Minibinder variants against a GNAT family N-acetyltransferase

The target was a GNAT family N-acetyltransferase, a type of enzyme that transfers acetyl groups from acetyl-CoA. Its site combined strands bearing charged and aromatic side chains, loops with exposed nonpolar residues, and part of a helix.

Target sequence: MSQRGFEVRRTTEDDWAEVRALRLEMLTDTPLAYLETLEHAHRRSEAEWRAWAREGSSASSITVAAIADDGRWVGTMLSKVPVGSPGAFLYGVYVAPSHRGRAAGVTDALLDEIEAWAAGRGDTLSLEVHEHNARAIAAYRARGFTETGTTRPYPLDRTTRELEMRKHLTSPAR

Starting minibinder, 79 residues: KTEDERNAKYYYRDLERLVQILQQEVDEHDNSKKAPKIRETLKTLRKYLSLFRNGKTNAAILREIREYIEKVWDEFFPP

Predicted complex (target, then binder):
């Protein structure tokens, strides 16, 4: 039993069923569902889910999960370095409602792992967050992310925008 | 440095997002009236992604890509 009630680790291929379950939960509960539909996610094969889970521990990308002491997956984050980018981007952020907020510590623990990974791959970690998602913006700001001033239309409602935020990372020693 | 050259990374991300969204649409609704146009649009988007991945972009090509991205957004996701 962990002191904080959960552990954080990278996904492996054998985690594919839990990766799928959490992704379906995310697509049901959040606006990010509009970028991948629930129908599309349901149509992914077991082999595709195994590949996704396996990539979480690859050299080119990371997926981390927060796993409660009872085995429930309560959060996830993903990162990789886009082609042509000098640094990593954060994607696929989801934290179950029961574990949101600074007191629960899930967001901080997931970001710690992602930032450590990203620091080996460039000087910055960037993300995009919906302009109306005040909770996430405040959480990222508290972690040292700042708005870059760049915004882009939100694909599924072009009357709203996504804000780019960036954190400068300390590179690993040597 | 042109503005297009400074923004190239955003164009790459837009191309990836448009491919994801439009591929989902055609996979879910393969008999829709829009499906043939979506498939042709996907071919062009993937061509541009290939140019990025092979290091074959320059200022003129980046402008072409930006203009195409705007056209695709307006065609399939009007305000």
């Amino acid at each position: 039993m962990s002191q904080r009630g959960f552990e954080v680790r990278r996904t492996t291929e054998d985690d594919w069923a839990e990766v799928r379950a959490l992704r379906l939960e995310m697509l049901t509960d959040t606006p990010l569902a509009y970028l991948e539909t629930l129908e599309h996610a349901h149509r992914r094969s077991e082999a595709e889910w195994r590949a996704w889970a396996r990539e979480g521990s690859s050299a080119s990308s990371i997926t981390v999960a927060a796993i409660a002491d009872d085995g429930r997956w309560v959060g996830t984050m993903l990162s990789k370095v886009p082609v042509g980018s000098p640094g990593a981007f954060l994607y696929g952020v989801y934290v179950a409602p029961s574990h949101r907020g600074r007191a629960a510590g899930v967001t901080d623990a997931l970001l710690d792992e992602i930032e450590a990974w990203a620091a080996g791959r460039g000087d910055t970690l960037s993300l995009e967050v919906h302009e109306h998602n005040a909770r996430a913006i405040a959480a990222y700001r508290a972690r040292g992310f700042t708005e870059t001033g760049t915004t882009r239309p939100y694909p599924l409602d072009r009357t709203t925008r996504e804000l780019e935020m960036r954190k400068h990372l300390t590179s690993p020693a040597r | 440095k042109t503005e297009d050259e400074r923004n190239a990374k955003y164009y790459y991300r837009d191309l990836e997002r448009l491919v994801q969204i439009l591929q989902q649409e055609v996979d879910e609704h393969d008999n829709s009236k829009k499906a043939p146009k979506i498939r042709e649009t996907l071919k062009t988007l993937r061509k541009y992604l290939s140019l990025f991945r092979n290091g074959k972009t320059n200022a003129a090509i980046l402008r072409e890509i930006r203009e195409y991205i705007e056209k695709v957004w307006d065609e399939f996701f009007p305000p």

All structures and changes in binding described here were computed, and none was measured. Each design was compared with the reference, meaning the best design so far, initially the starting minibinder. Edits were carried forward only when a design became the reference.

1. Arg17→His + Glu28→Asp was predicted to weaken binding. On binder helix 1, Arg17 had formed salt bridges with target Glu128 and Glu162, while Glu28 had hydrogen-bonded to target Thr37 and the His40 backbone. The variant could not be placed reliably. Both shorter side chains may have fallen short of their partners, and histidine is mostly uncharged, but the two effects could not be separated.

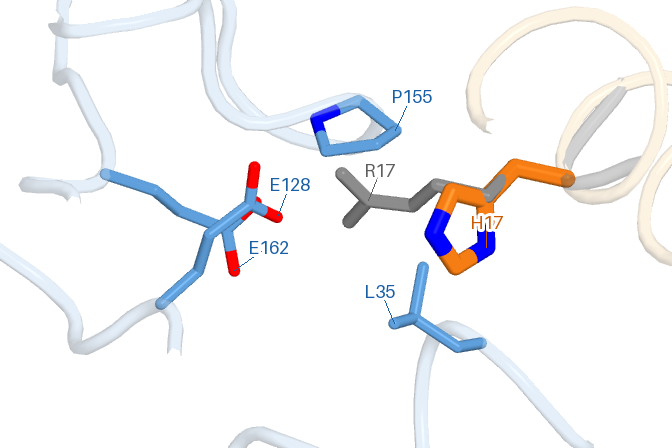
Arg17→His overlaid on the reference pose, with the old side chain gray, the new one orange and target Leu35, Glu128, Pro155 and Glu162 blue. Each close-up shows one of several predicted models, with close polar atoms joined by dashes; the description keeps to bonds found in a majority of the models.

2. With Tyr12→Leu + Arg13→Lys, predicted affinity fell sharply. In helix 1, Tyr12 had rested against target Val83, and Arg13 had lain on target Phe89 while pairing with Glu128. No dependable pose emerged. Keeping a hydrophobic residue and a positive charge was not enough, though either edit could have caused the loss.

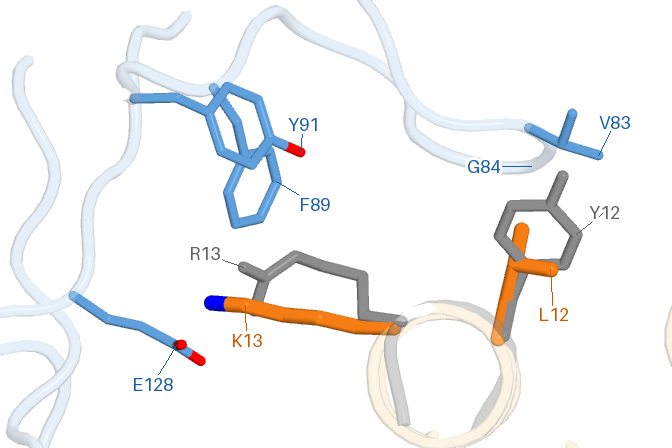
Tyr12→Leu + Arg13→Lys overlaid on the reference pose, near target Val83, Phe89, Tyr91 and Glu128.

3. Asp27→Leu left predicted binding about the same. Asp27, in helix 1, had hydrogen-bonded through its backbone to target Arg43. Leucine only grazed target His40 and Arg43, while binder Gln20 gained contact with target Leu35. The added nonpolar surface apparently found little to cover, and Asp27 was retained.

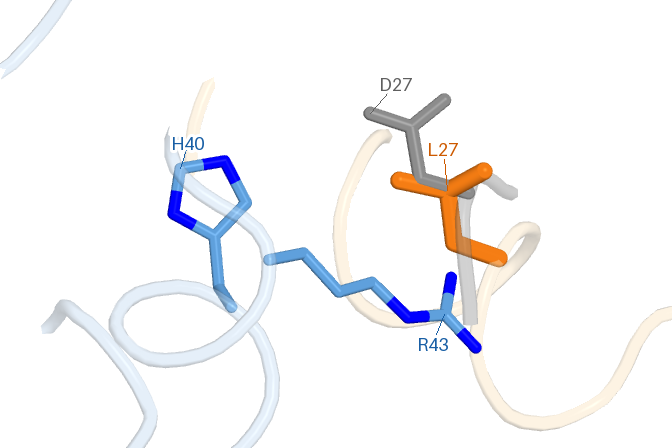
Asp27→Leu beside target His40 and Arg43.

4. The Ile21→Thr design was predicted to bind far more weakly. Ile21 had extended from helix 1 to the target loop residues Leu35 and Pro155. The variant's placement was uncertain, but a smaller side chain bearing a hydroxyl probably suited this nonpolar patch poorly.

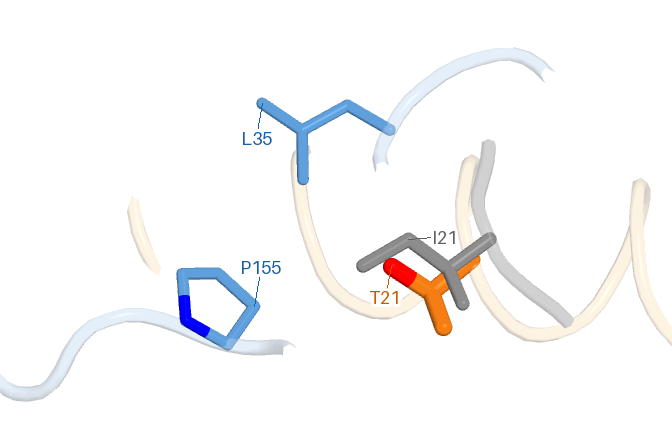
Ile21→Thr overlaid on the reference pose, with target Leu35 and Pro155.

5. Arg53→Phe made predicted binding much weaker. Arg53, on helix 2, had only brushed target Val83, and the variant gave no trustworthy pose. So marginal a contact did not explain the size of the loss.

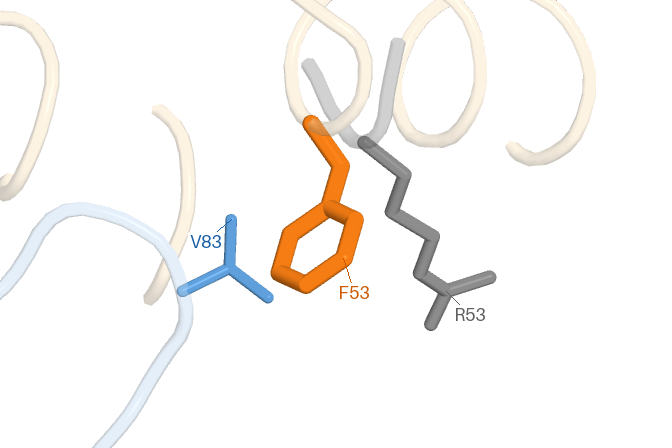
Arg53→Phe superimposed on the reference pose, near target Val83.

6. Predicted affinity fell steeply with Arg13→Ala. Alanine removed most of the helix 1 side chain that had covered target Phe89 and formed a salt bridge with Glu128. The complex could not be modelled confidently, and because bulk and charge went together, this design did not show which mattered.

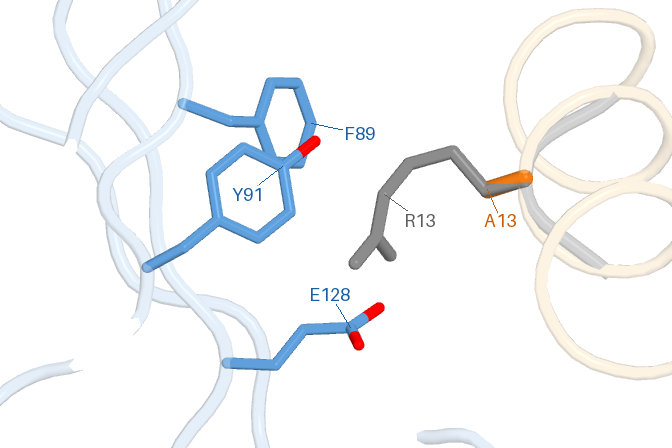
Arg13→Ala overlaid on the reference pose, with target Phe89, Tyr91 and Glu128.

7. After Asp74→Asn, predicted affinity was essentially unchanged. The neutral amide on helix 3 gave up a salt bridge with target Arg158 and scarcely reached that residue, and binder Trp73 lost its backbone hydrogen bond to the same arginine. These links seemed to contribute little, as is common where water competes for charged groups. Asp74 stayed.

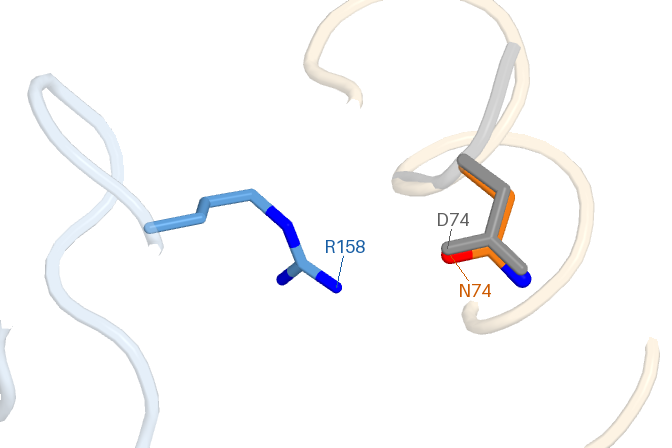
Asp74→Asn beside target Arg158.

8. Gln24→Thr was predicted to weaken binding. From helix 1, Gln24 had hydrogen-bonded to the backbone of target Leu35 and Thr37 and lain against Glu36 and His40. The new contacts were uncertain, but threonine probably lacked the reach to replace an amide that engaged two points on the loop.

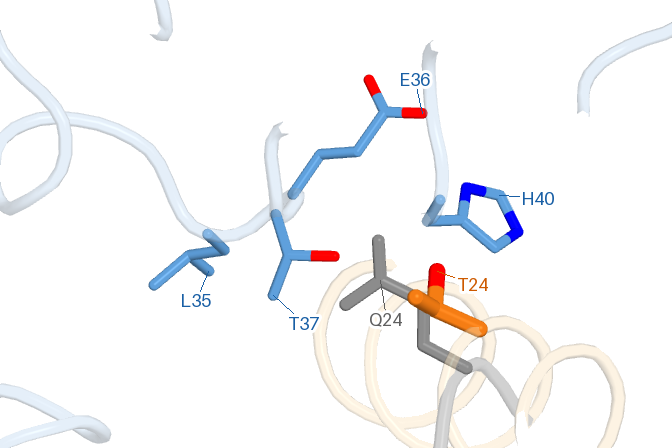
Gln24→Thr with target Leu35, Glu36, Thr37 and His40.

9. With Glu28→Leu, predicted affinity rose. Glu28, in helix 1, had made hydrogen bonds to target Thr37 and His40 but sat close to the negative Glu39. Leucine instead packed against target Glu39, His40 and Arg43, so relief of repulsion and new packing plausibly outweighed the lost bonds. Binder Tyr12 and Gln20 also gained contact with target Pro82 and Leu35, respectively, and binder Asp27 hydrogen-bonded to His40. This design became the reference.

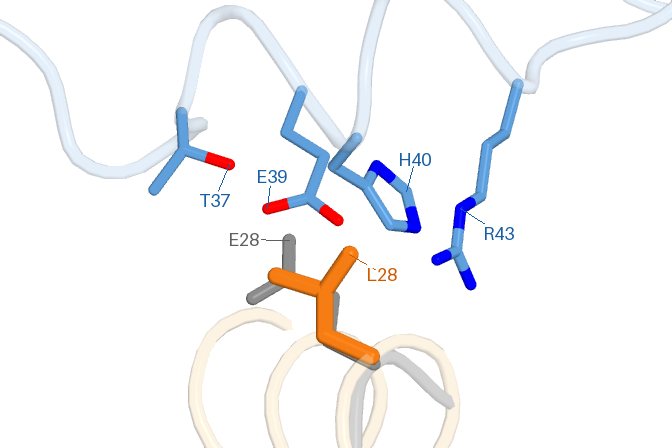
Glu28→Leu among target Thr37, Glu39, His40 and Arg43.

10. Predicted binding was far weaker with Tyr10→Lys. The helix 1 tyrosine had lain against target Thr150 and Glu164 and hydrogen-bonded to the latter. No reliable pose was found. Although lysine could in principle pair with Glu164, its flexible chain probably could not replace the ring's broad surface.

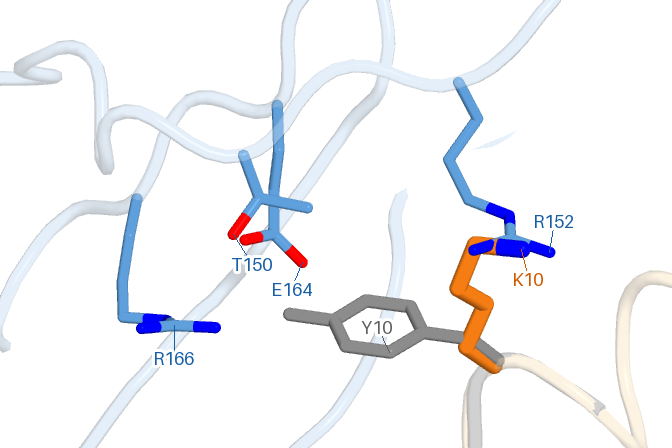
Tyr10→Lys overlaid on the reference pose, with target Thr150, Arg152, Glu164 and Arg166.

11. Asp14→Trp was predicted to weaken binding greatly. Asp14, on helix 1, had formed a salt bridge with Arg152 on a target strand. Tryptophan's contacts could not be established, but it removed the complementary charge and may also have crowded the interface.

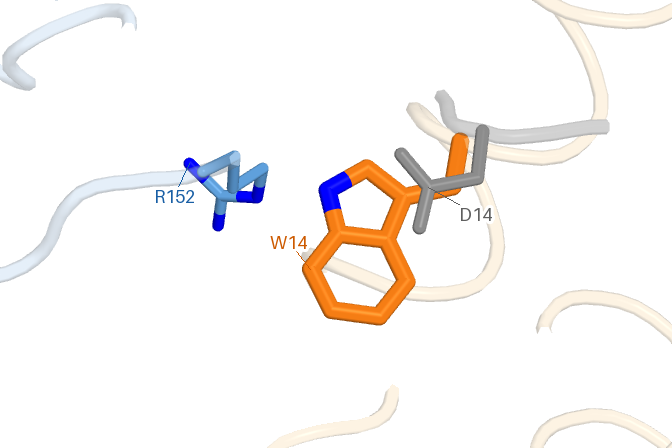
Asp14→Trp beside target Arg152.

12. The Arg17→Lys design was predicted to bind more tightly. Lysine kept the salt bridges from helix 1 to target Glu128 and Glu162 and the contact with Leu35, but lost Pro155. Binder Arg13 gained a salt bridge with target Glu164, and binder Lys9 no longer sat near the like charge of target Arg166. The compact charged group may have fitted the acidic cluster better. Lys17 joined Leu28 in the reference.

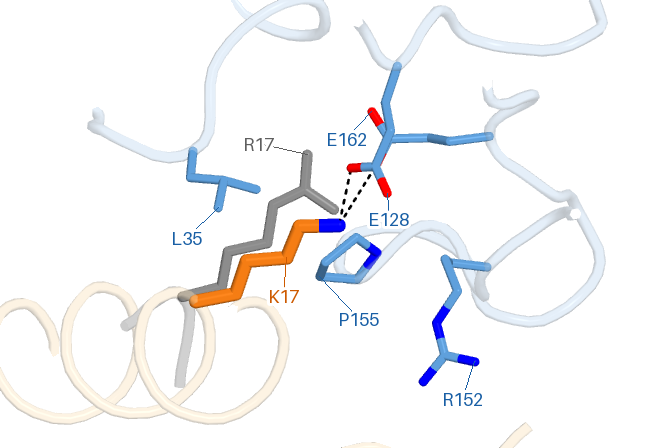
Arg17→Lys with target Leu35, Glu128, Arg152, Pro155 and Glu162.

13. Ile21→Leu made predicted binding stronger, and this design became the reference. Leucine, on helix 1, still met target Leu35 but no longer Pro155, and binder Trp73 lost its backbone hydrogen bond to target Arg158. These contacts did not account for the gain. Leucine's greater preference for helices was one possible cause.

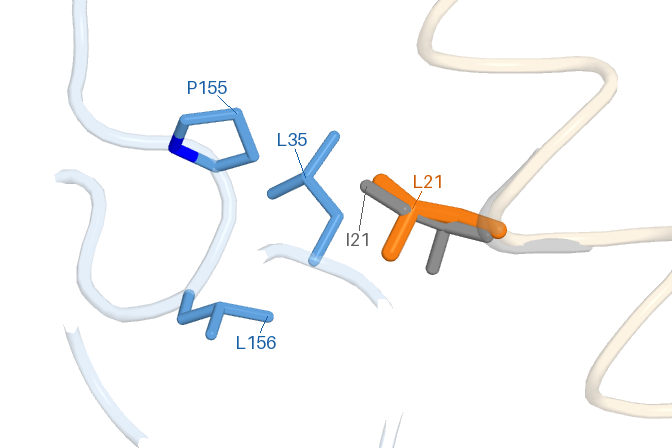
Ile21→Leu near target Leu35, Pro155 and Leu156.

14. When Arg53→Phe was made in this newer reference, predicted affinity fell. The ring on helix 2 settled against target Val83, which arginine had hardly reached. Binder Lys17 gained contact with target Pro155, and the Leu28 backbone bonded to target Arg43. However, binder Lys9 again approached target Arg166, and binder Phe77 lost its backbone hydrogen bond to target Arg158. The contacts gave no clear reason why phenylalanine fared poorly in both backgrounds.

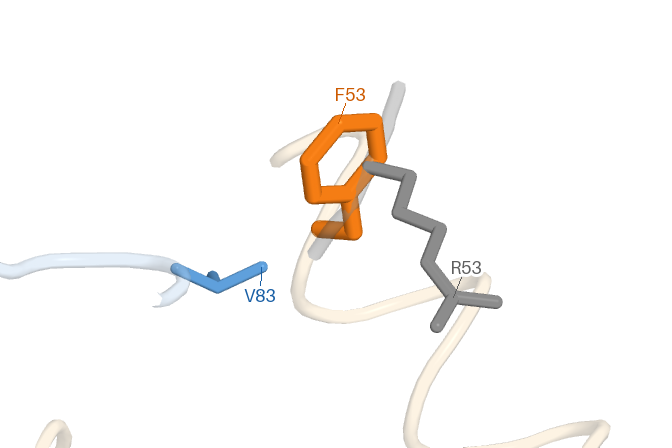
Arg53→Phe beside target Val83.

15. Lys17→Asn + Leu21→Ala brought a large fall in predicted affinity. Both helix 1 residues had touched target Leu35, and Lys17 had paired with target Glu128 and Glu162. The variant had no dependable placement. Lost charge and lost nonpolar bulk were both plausible causes, and neither was isolated.

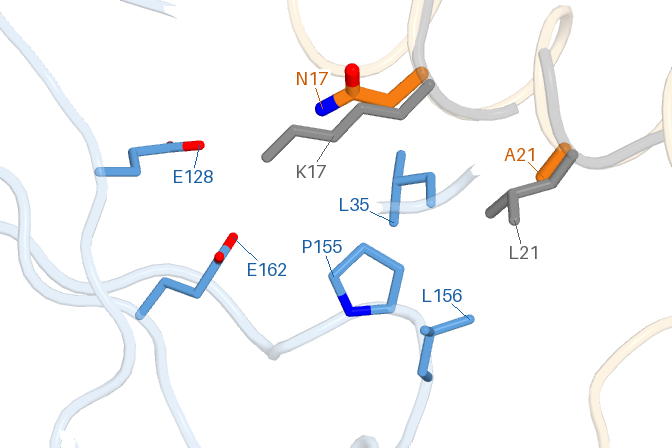
Lys17→Asn + Leu21→Ala overlaid on the reference pose, with target Leu35, Glu128, Pro155 and Glu162.

16. The Tyr10→Ala + Gln20→Met design was predicted to bind more weakly. In helix 1, Tyr10 had covered target Thr150, Arg152 and Glu164 and hydrogen-bonded to Glu164, whereas alanine merely grazed Arg152. Met20 kept glutamine's contact with target Leu35 and added Glu36. Binder Lys9 and Arg13 gained some packing, while Phe77 lost its bond to target Arg158. Given design 10, the missing ring was the likelier cause, though Met20 was never tested alone.

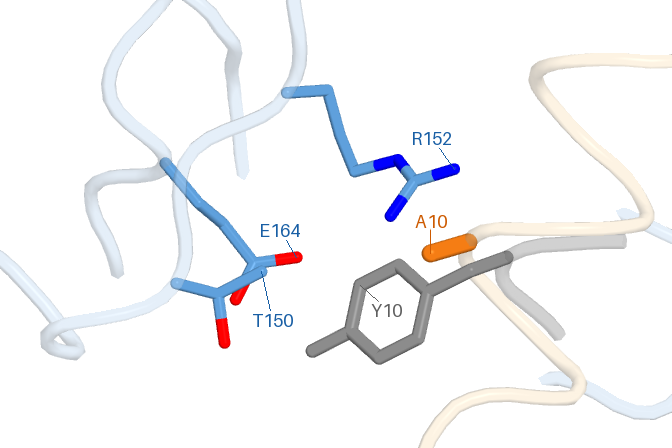
Tyr10→Ala with target Thr150, Arg152 and Glu164.

17. With Asp14→Tyr, predicted binding was much weaker. The edit removed the helix 1 carboxylate that had paired with target Arg152, and the resulting pose was uncertain. Like design 11, this suggested a need for negative charge, small size or both.

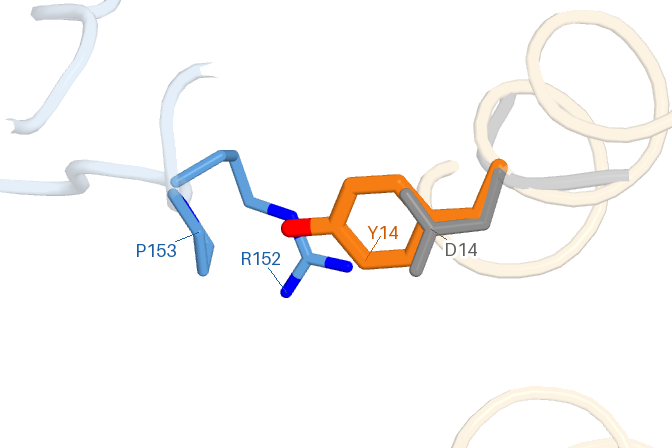
Asp14→Tyr superimposed on the reference pose, near target Arg152 and Pro153.

18. Arg13→Ile + Phe52→Met was predicted to strengthen binding, and both edits entered the reference. Ile13, in helix 1, gave up salt bridges with target Glu128 and Glu164 but kept Phe89 and added Pro82. Met52, in helix 2, touched target Val83 as phenylalanine had. Binder Lys9 gained packing against target Ser85 and Phe89, despite nearing Arg166 again. Set beside design 6, this suggested that nonpolar contact mattered more than charge at position 13, although neither edit could be credited alone.

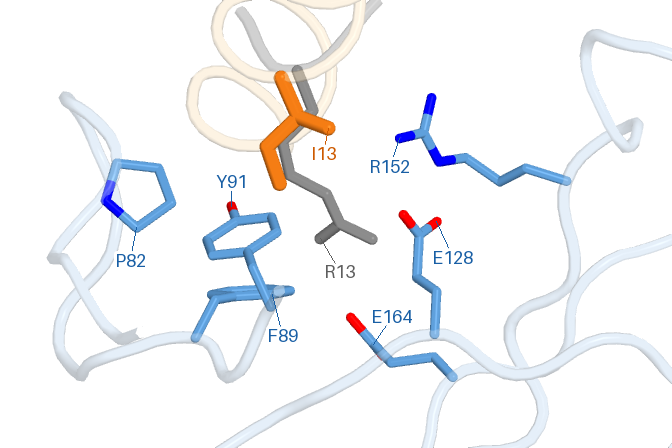
Arg13→Ile with target Pro82, Phe89, Tyr91, Glu128, Arg152 and Glu164.

Design 18 was the best overall and was predicted to bind far more tightly than the start. It carried Arg13→Ile + Arg17→Lys + Ile21→Leu + Glu28→Leu + Phe52→Met.

Final sequence: KTEDERNAKYYYIDLEKLVQLLQQEVDLHDNSKKAPKIRETLKTLRKYLSLMRNGKTNAAILREIREYIEKVWDEFFPP

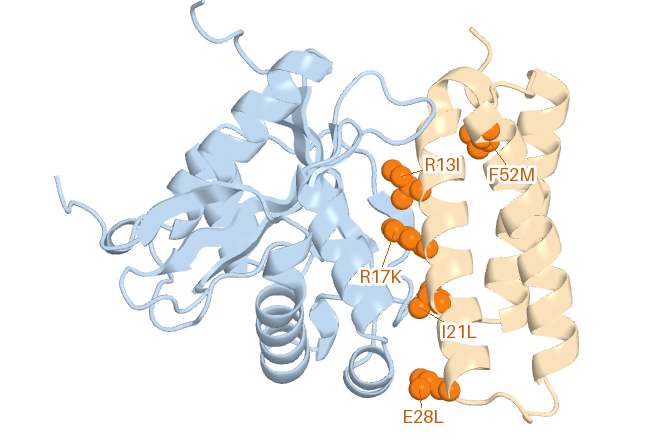
The whole final complex, with the target pale blue, the binder pale orange and side chains that differ from the start as orange spheres.

The predictions favored an interface carried mainly by binder helix 1. Facing the target's strands, they favored tyrosine at position 10 against Thr150 and Glu164, a small acid at 14 opposite Arg152, and a positive side chain at 17, preferably lysine, for Glu128 and Glu162. Position 13 appeared to need enough bulk to cover target Phe89, and isoleucine served when accompanied by Met52. Toward the target's Leu35 loop and neighboring helix, the preferred residues were leucine at 21, glutamine at 24 for hydrogen bonds to the target backbone, and leucine at 28 in place of an acid near Glu39.

The predictions disfavored losing the ring at binder position 10, alanine at 13, large aromatics at 14, threonine at 21 or 24, and phenylalanine at 53, while the edits tried at 27 and 74 made little difference. Overall, they favored matched charges at 14 and 17, flanked by aromatic and aliphatic packing along the same helix face.